Client: The target is a DUF2087 domain-containing protein from Streptomyces: MSQNTDQPSAAARTHEPSDRTPRGVGDLFSGGRLVAIPRKAARREQLLAHLTETLFAPDREYSEPEVNDALRTVHEDCSALRRYLITSGHLTRTRDGSSYRRATTTR

The starting nanobody is: QWQLVESGGGLVQAGGSLRLSCTASGFTLSFSSVGWYRQTAGNEREWVAFIALSGSTDYADSVKGRFTISRDNAKNTVYLQMNSLKPEDTAVYYCAARSLYYPGKSWGQGTPVTVSS

The two are predicted to dock like this:
Amino acid sequence: MSQNTDQPSAAARTHEPSDRTPRGVGDLFSGGRLVAIPRKAARREQLLAHLTETLFAPDREYSEPEVNDALRTVHEDCSALRRYLITSGHLTRTRDGSSYRRATTTR
Amino acid sequence: QWQLVESGGGLVQAGGSLRLSCTASGFTLSFSSVGWYRQTAGNEREWVAFIALSGSTDYADSVKGRFTISRDNAKNTVYLQMNSLKPEDTAVYYCAARSLYYPGKSWGQGTPVTVSS
Repeated sequence: MSQNTDQPSAAARTHEPSDRTPRGVGDLFSGGRLVAIPRKAARREQLLAHLTETLFAPDREYSEPEVNDALRTVHEDCSALRRYLITSGHLTRTRDGSSYRRATTTR
Repeated sequence: QWQLVESGGGLVQAGGSLRLSCTASGFTLSFSSVGWYRQTAGNEREWVAFIALSGSTDYADSVKGRFTISRDNAKNTVYLQMNSLKPEDTAVYYCAARSLYYPGKSWGQGTPVTVSS
């Protein structure tokens, strides 16, 4: 219902789409921050896809510090996440590492 | 439940300006990335502008230098300032948001923009 307010409902009633542990990657976060990087590859892949879509714009080049800054908004170990994003193919980078970009739908 | 509502569309002459708004209810845009997209009849939606959770912005080449995306967390609203409008900017404009907490992208209903020559 459009009468639900975000701030009081989220704090007081946990008025999210589910009243139980969220599906997908929601259970990996607390207060907007990633609690841990999943060890299981399938879960980690779900997380990496989600981070790619929420932290990085399509068709933009990023420097490594810019990638780190974006990742640091959700997790302190930005180097581990950056490495996973590259190895999974969600981000691509130039050979010298000077430029990163979000992979297209072709991968 | 939650929803996104676009507003600010209309008819404007070429060279003119419009500011579109995308306001969320039921969830906080400060935990979301937001994109603006546009669609003409018979075509797929085309990405126009993006503001990441971090505040970083980006634009499609066709609108760089003319359009600016911004966020006002106090009003739970994201804006698209469109300057130097051209007839080829005529489209229905949609905002979409993606939260870190939930899978899926949330779409608004669209606001039509017509740029006459």

Consultant: The structures, and every verdict on how a change affects binding, are computed rather than measured.

Client: Numbering each chain sequentially, is the binder weaker or stronger with S54->G + S56->I?

Consultant: Much stronger, by prediction. In CDR2, S56 hydrogen-bonds to target R60, whereas I56 rests against target D69, A70 and T73 in a shifted pose. Position 54 only grazes the target either way. Added nonpolar packing may help, but neither change is isolated. This design becomes the template, the running best on which trials are built and judged.

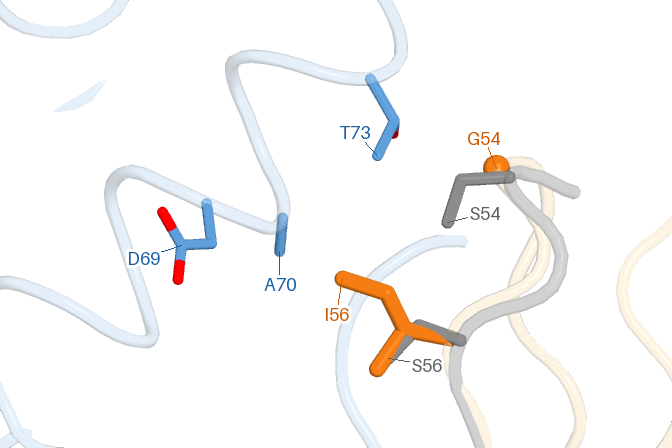
S54->G + S56->I near target D69, A70 and T73, with old side chains gray, new ones orange and target residues blue. Only one of the repeated predictions is pictured each time, with dashes for its possible hydrogen bonds; the text counts only contacts that most of the models share.

Client: What does L53->I + S106->V do to affinity?

Consultant: It lowers predicted affinity, so the template stays. CDR2's L53 makes a backbone hydrogen bond with target T54 and nestles against T54 and V74; I53 merely brushes target T54 and L55. CDR3 position 106 has no lasting contact either way, which points suspicion at isoleucine.

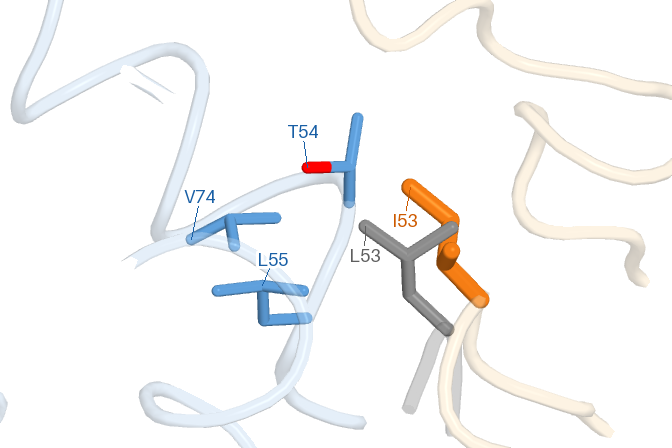
L53->I beside target T54, L55 and V74.

Client: Tell me whether F31->H + Y102->L binds better or worse than the template.

Consultant: Neither; predicted binding is about equal. CDR1 position 31 loses its contact with target G32, and CDR3 position 102 still skims target G24. The F31 contact seems dispensable, but neither change is kept.

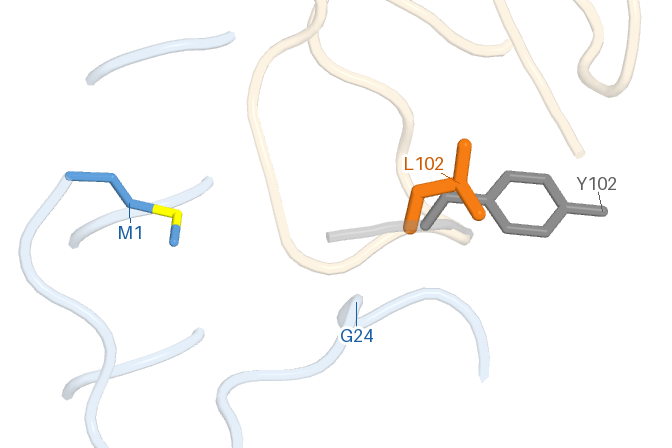
Y102->L with target M1 and G24.

Client: Weaker or stronger with G54->S + R98->K?

Consultant: Much weaker in the model. In CDR3, K98 preserves arginine's salt bridge to target E53 and its packing on target H50 and T54. S54 now leans on target T73, while binder I56 loses T73 and S99 loses its bond to target H50. Either change could be responsible; both are dropped.

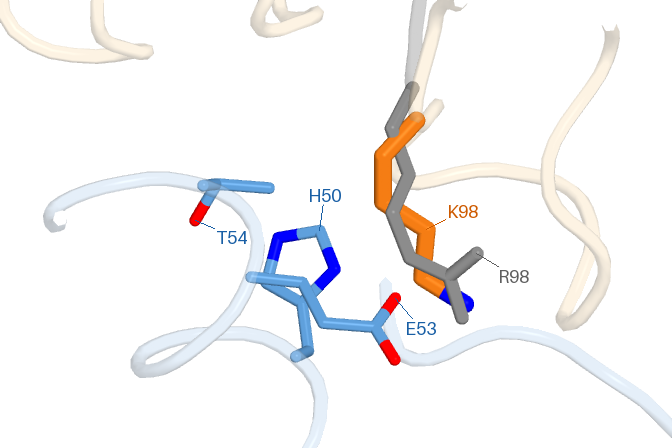
R98->K beside target H50, E53 and T54.

Client: What does L53->I alone do to affinity?

Consultant: It lowers computed affinity. The backbone bond to target T54 survives this time, but contact with target V74 goes and the pose shifts. Isoleucine branches closer to the backbone, which may fit this spot less well. L53 stays.

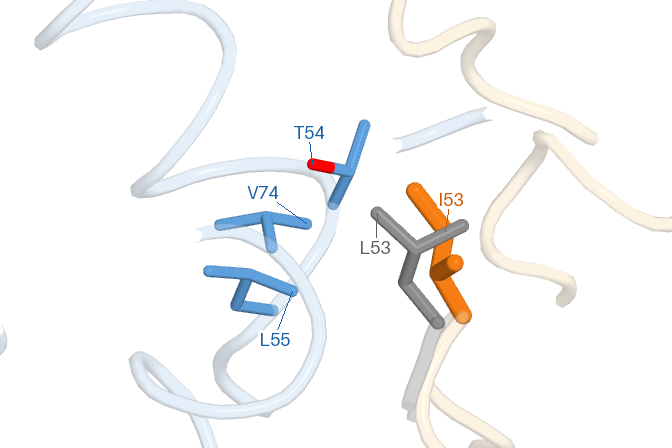
L53->I with target T54, L55 and V74.

Client: Does S30->R + A52->T leave binding better or worse?

Consultant: Better, as predicted here, and this becomes the template. CDR2's A52 touches only target L55, while the larger T52 also reaches F56 and A57. Binder S33 gains a hydrogen bond to the backbone of target E53. CDR1 position 30 has no stable contact before or after, so threonine is the likelier contributor, though it is not isolated.

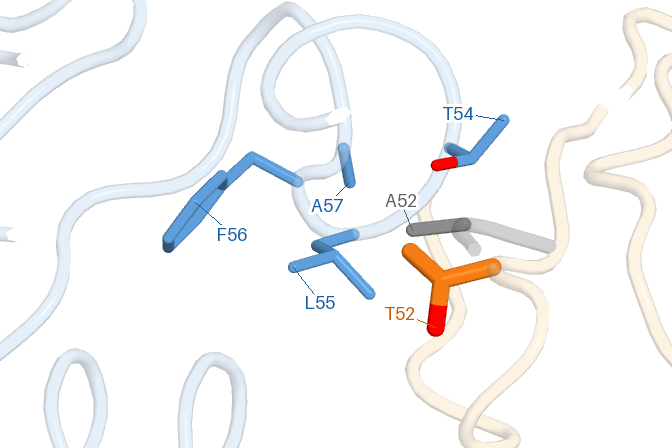
A52->T beside target T54, L55, F56 and A57.

Client: Weaker or stronger with S99->E + Y101->Q?

Consultant: Predicted to be much weaker, so neither is kept. In CDR3, E99 retains the backbone bond to target H50. Q101 still meets target G26 and F29, but lacks tyrosine's hydrogen bonds to target V25 and G32. Losing the aromatic ring may matter, as may the added negative charge.

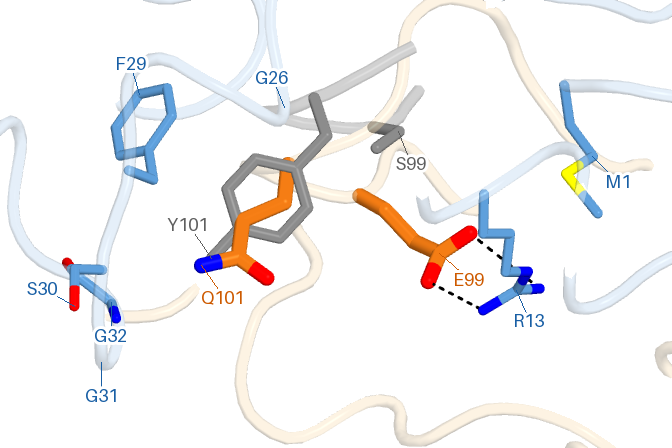
S99->E + Y101->Q near target G26, F29 and G32.

Client: What does Y102->R do to affinity?

Consultant: Modelled affinity falls sharply, and Y102 stays. Tyrosine only brushes target P8, G24 and H50, and arginine only H50, so local contacts explain little. The cost may be indirect: the pose moves, and binder L53 loses its backbone bond to target T54.

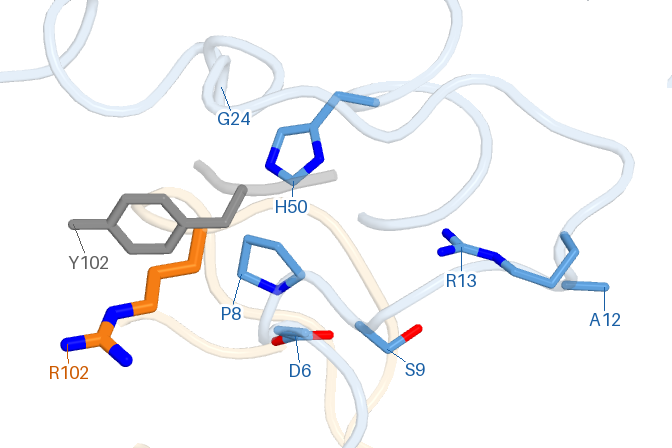
Y102->R near target P8, R13, G24 and H50.

Client: Tell me whether P103->G binds better or worse.

Consultant: Far worse, by prediction. CDR3's P103 sits against target H50, whereas glycine hardly reaches target T21 and G24. Binder L53 and Y101 lose backbone bonds to target T54 and V25, respectively. Glycine offers no side chain and may loosen the loop. The template keeps proline.

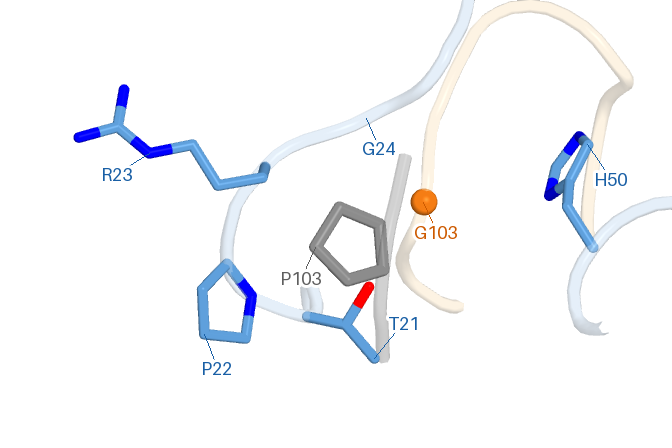
P103->G near target T21, G24 and H50.

Client: Weaker or stronger with R30->S + Y102->S?

Consultant: Much weaker in the prediction, so both are dropped. Position 30 remains disengaged, S102 grazes target G24 and H50, and binder L100 loses its backbone bond to H50. Since leucine is tolerated in an earlier pair and arginine fares badly, position 102 may need uncharged bulk.

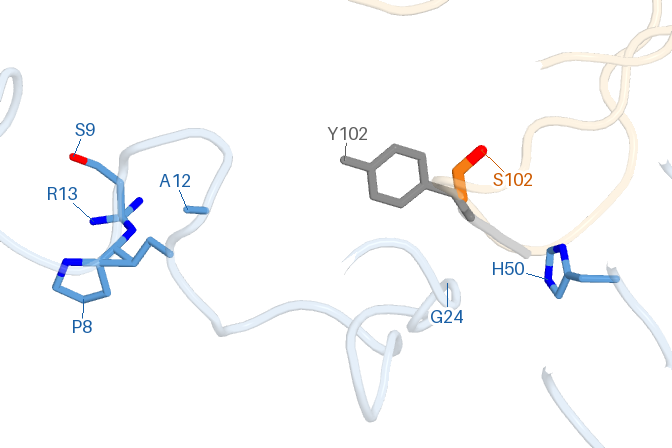
Y102->S near target P8, R13, G24 and H50.

Client: What does Y101->N do to affinity?

Consultant: It greatly lowers predicted affinity. Y101 lies against target G26 and F29 and hydrogen-bonds to the backbones of V25, G26 and G32. The asparagine variant cannot be placed reliably, so its contacts are unknown; a short polar side chain presumably cannot replace the ring. Y101 stays.

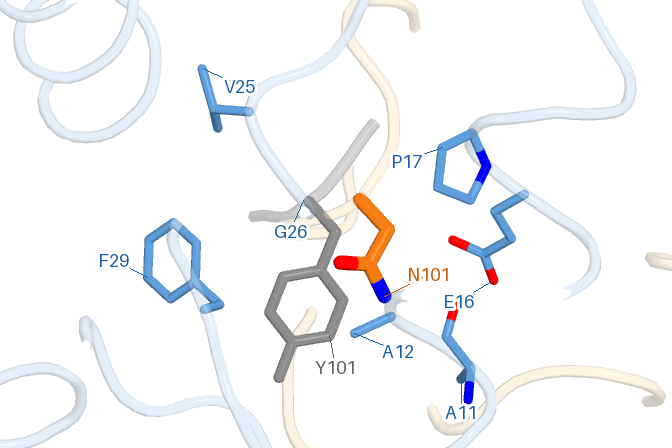
Y101->N with target V25, G26 and F29.

Client: Is binding better or worse with R30->G + P103->R?

Consultant: Neither; computed binding holds steady, and the template is unchanged. Position 30 still has no firm contact. R103 trades proline's contact with target H50 for packing and a hydrogen bond with target Q46, while binder L100 gains backbone bonds to target V25 and G26. These may offset losing proline.

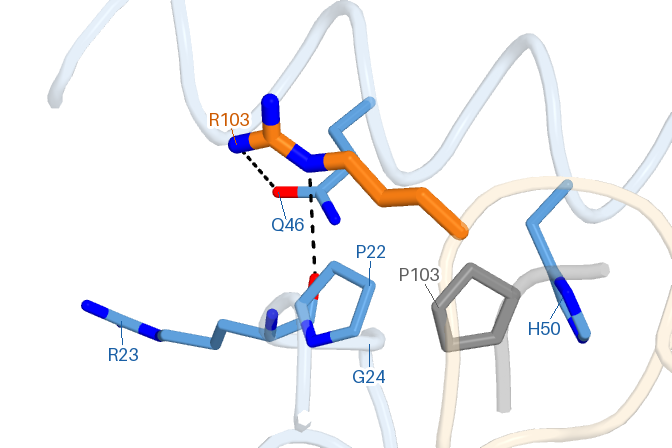
P103->R near target G24, Q46 and H50.

Client: Weaker or stronger with L100->H + P103->S?

Consultant: Much weaker, the model suggests. In CDR3, H100 keeps leucine's contact with target F29 and adds G26 and G32, but S103 gives up target H50. Binder S99 and Y101 lose their backbone bonds to the target. Either change may unsettle the loop, and neither is kept.

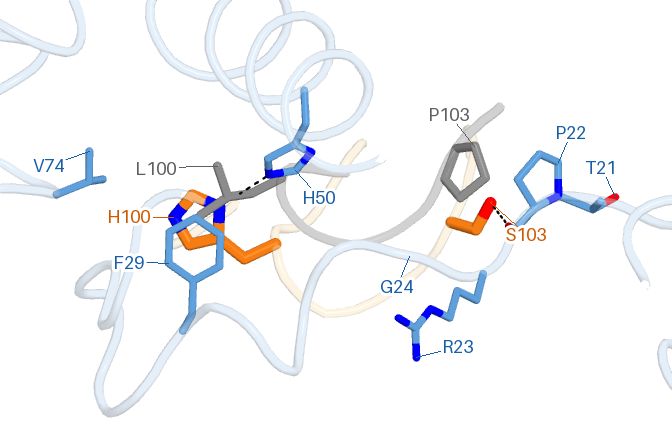
L100->H + P103->S near target R23, G24, F29 and H50.

Client: What does D58->S do to affinity?

Consultant: It raises predicted affinity. CDR2's D58 hydrogen-bonds to the backbone of target D59 and R60, but puts its negative charge beside that of D59. Neutral S58 bonds to the backbone of target P58 instead, and binder T57 gains a backbone bond to target R60. Relieving repulsion while keeping a small polar group plausibly helps. This becomes the template.

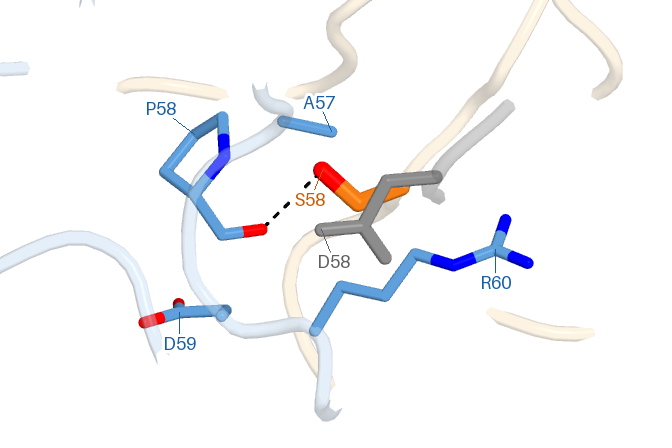
D58->S beside target A57, P58, D59 and R60.

Client: Tell me whether R30->Q + L100->Y binds better or worse.

Consultant: Worse, by prediction, so the template stays. Position 30 again has no lasting contact. Y100 keeps target F29 and bonds to G26, but loses leucine's packing on target T54 and backbone bond to H50. Binder S99 and Y101 also lose bonds, suggesting that the ring displaces its neighbours.

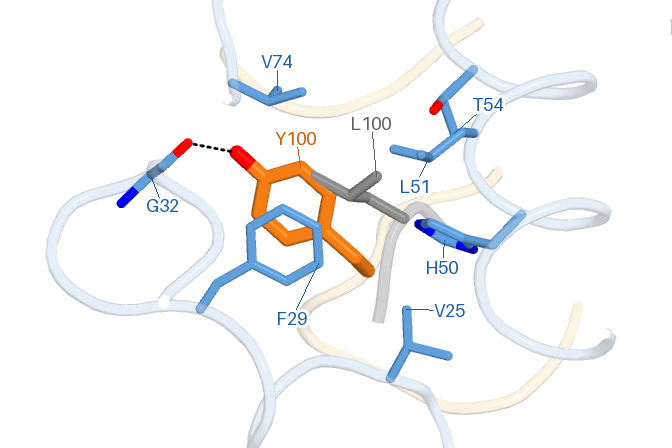
L100->Y near target F29, H50 and T54.

Client: Weaker or stronger with S58->M + P103->Q?

Consultant: Predicted to be much weaker. M58 swaps serine's hydrogen bond to target P58 for packing against target A57 and R60, and binder F50 loses P58 too. Proline touches target R23 and G24 in this template; Q103 retains only G24. The effects cannot be separated, and both changes are dropped.

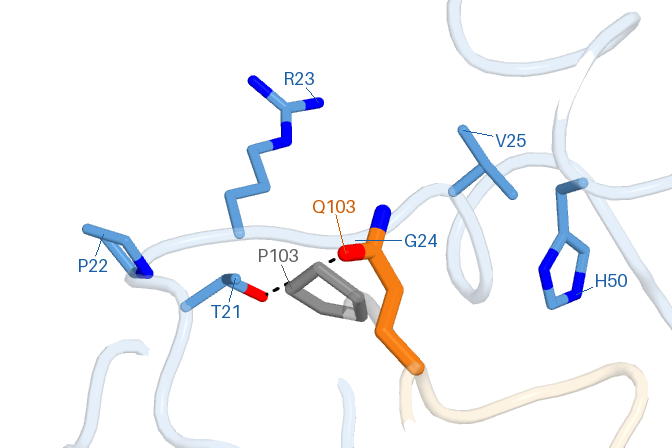
P103->Q near target R23, G24 and H50.

Client: Which design is best overall?

Consultant: The one carrying S30->R + A52->T + S54->G + S56->I + D58->S, predicted to bind far better than the start, with a confidently modelled interface: QWQLVESGGGLVQAGGSLRLSCTASGFTLRFSSVGWYRQTAGNEREWVAFITLGGITSYADSVKGRFTISRDNAKNTVYLQMNSLKPEDTAVYYCAARSLYYPGKSWGQGTPVTVSS

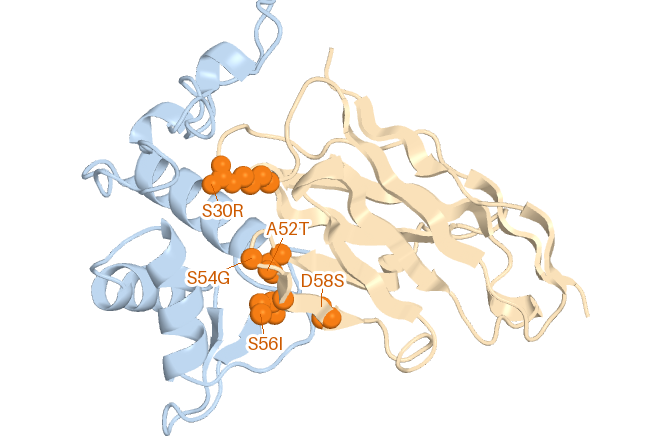
The final complex, with the target pale blue, the binder pale orange and side chains that differ from the start as orange spheres.

Client: What does this target want from a binder?

Consultant: The predictions favor a CDR2 fitted along target T54 to R60: leucine at 53, small neutral serine at 58, and, from paired changes, threonine at 52, glycine at 54 and isoleucine at 56. Binder S33, W47 and F50 support this region but are never varied.

In CDR3, they favor R98 pairing with target E53, backbone bonds from S99 and L100 to target H50, and L100 and aromatic Y101 against target F29. Position 102 seems to prefer uncharged bulk, and 103 proline, though arginine is tolerated there in a pair. Position 30 makes no steady contact in any variant.

They disfavor isoleucine at 53, aspartate at 58 beside target D59, asparagine at 101, arginine at 102 and glycine at 103. Rings at 100 also look unfavorable, though that evidence comes only from paired changes.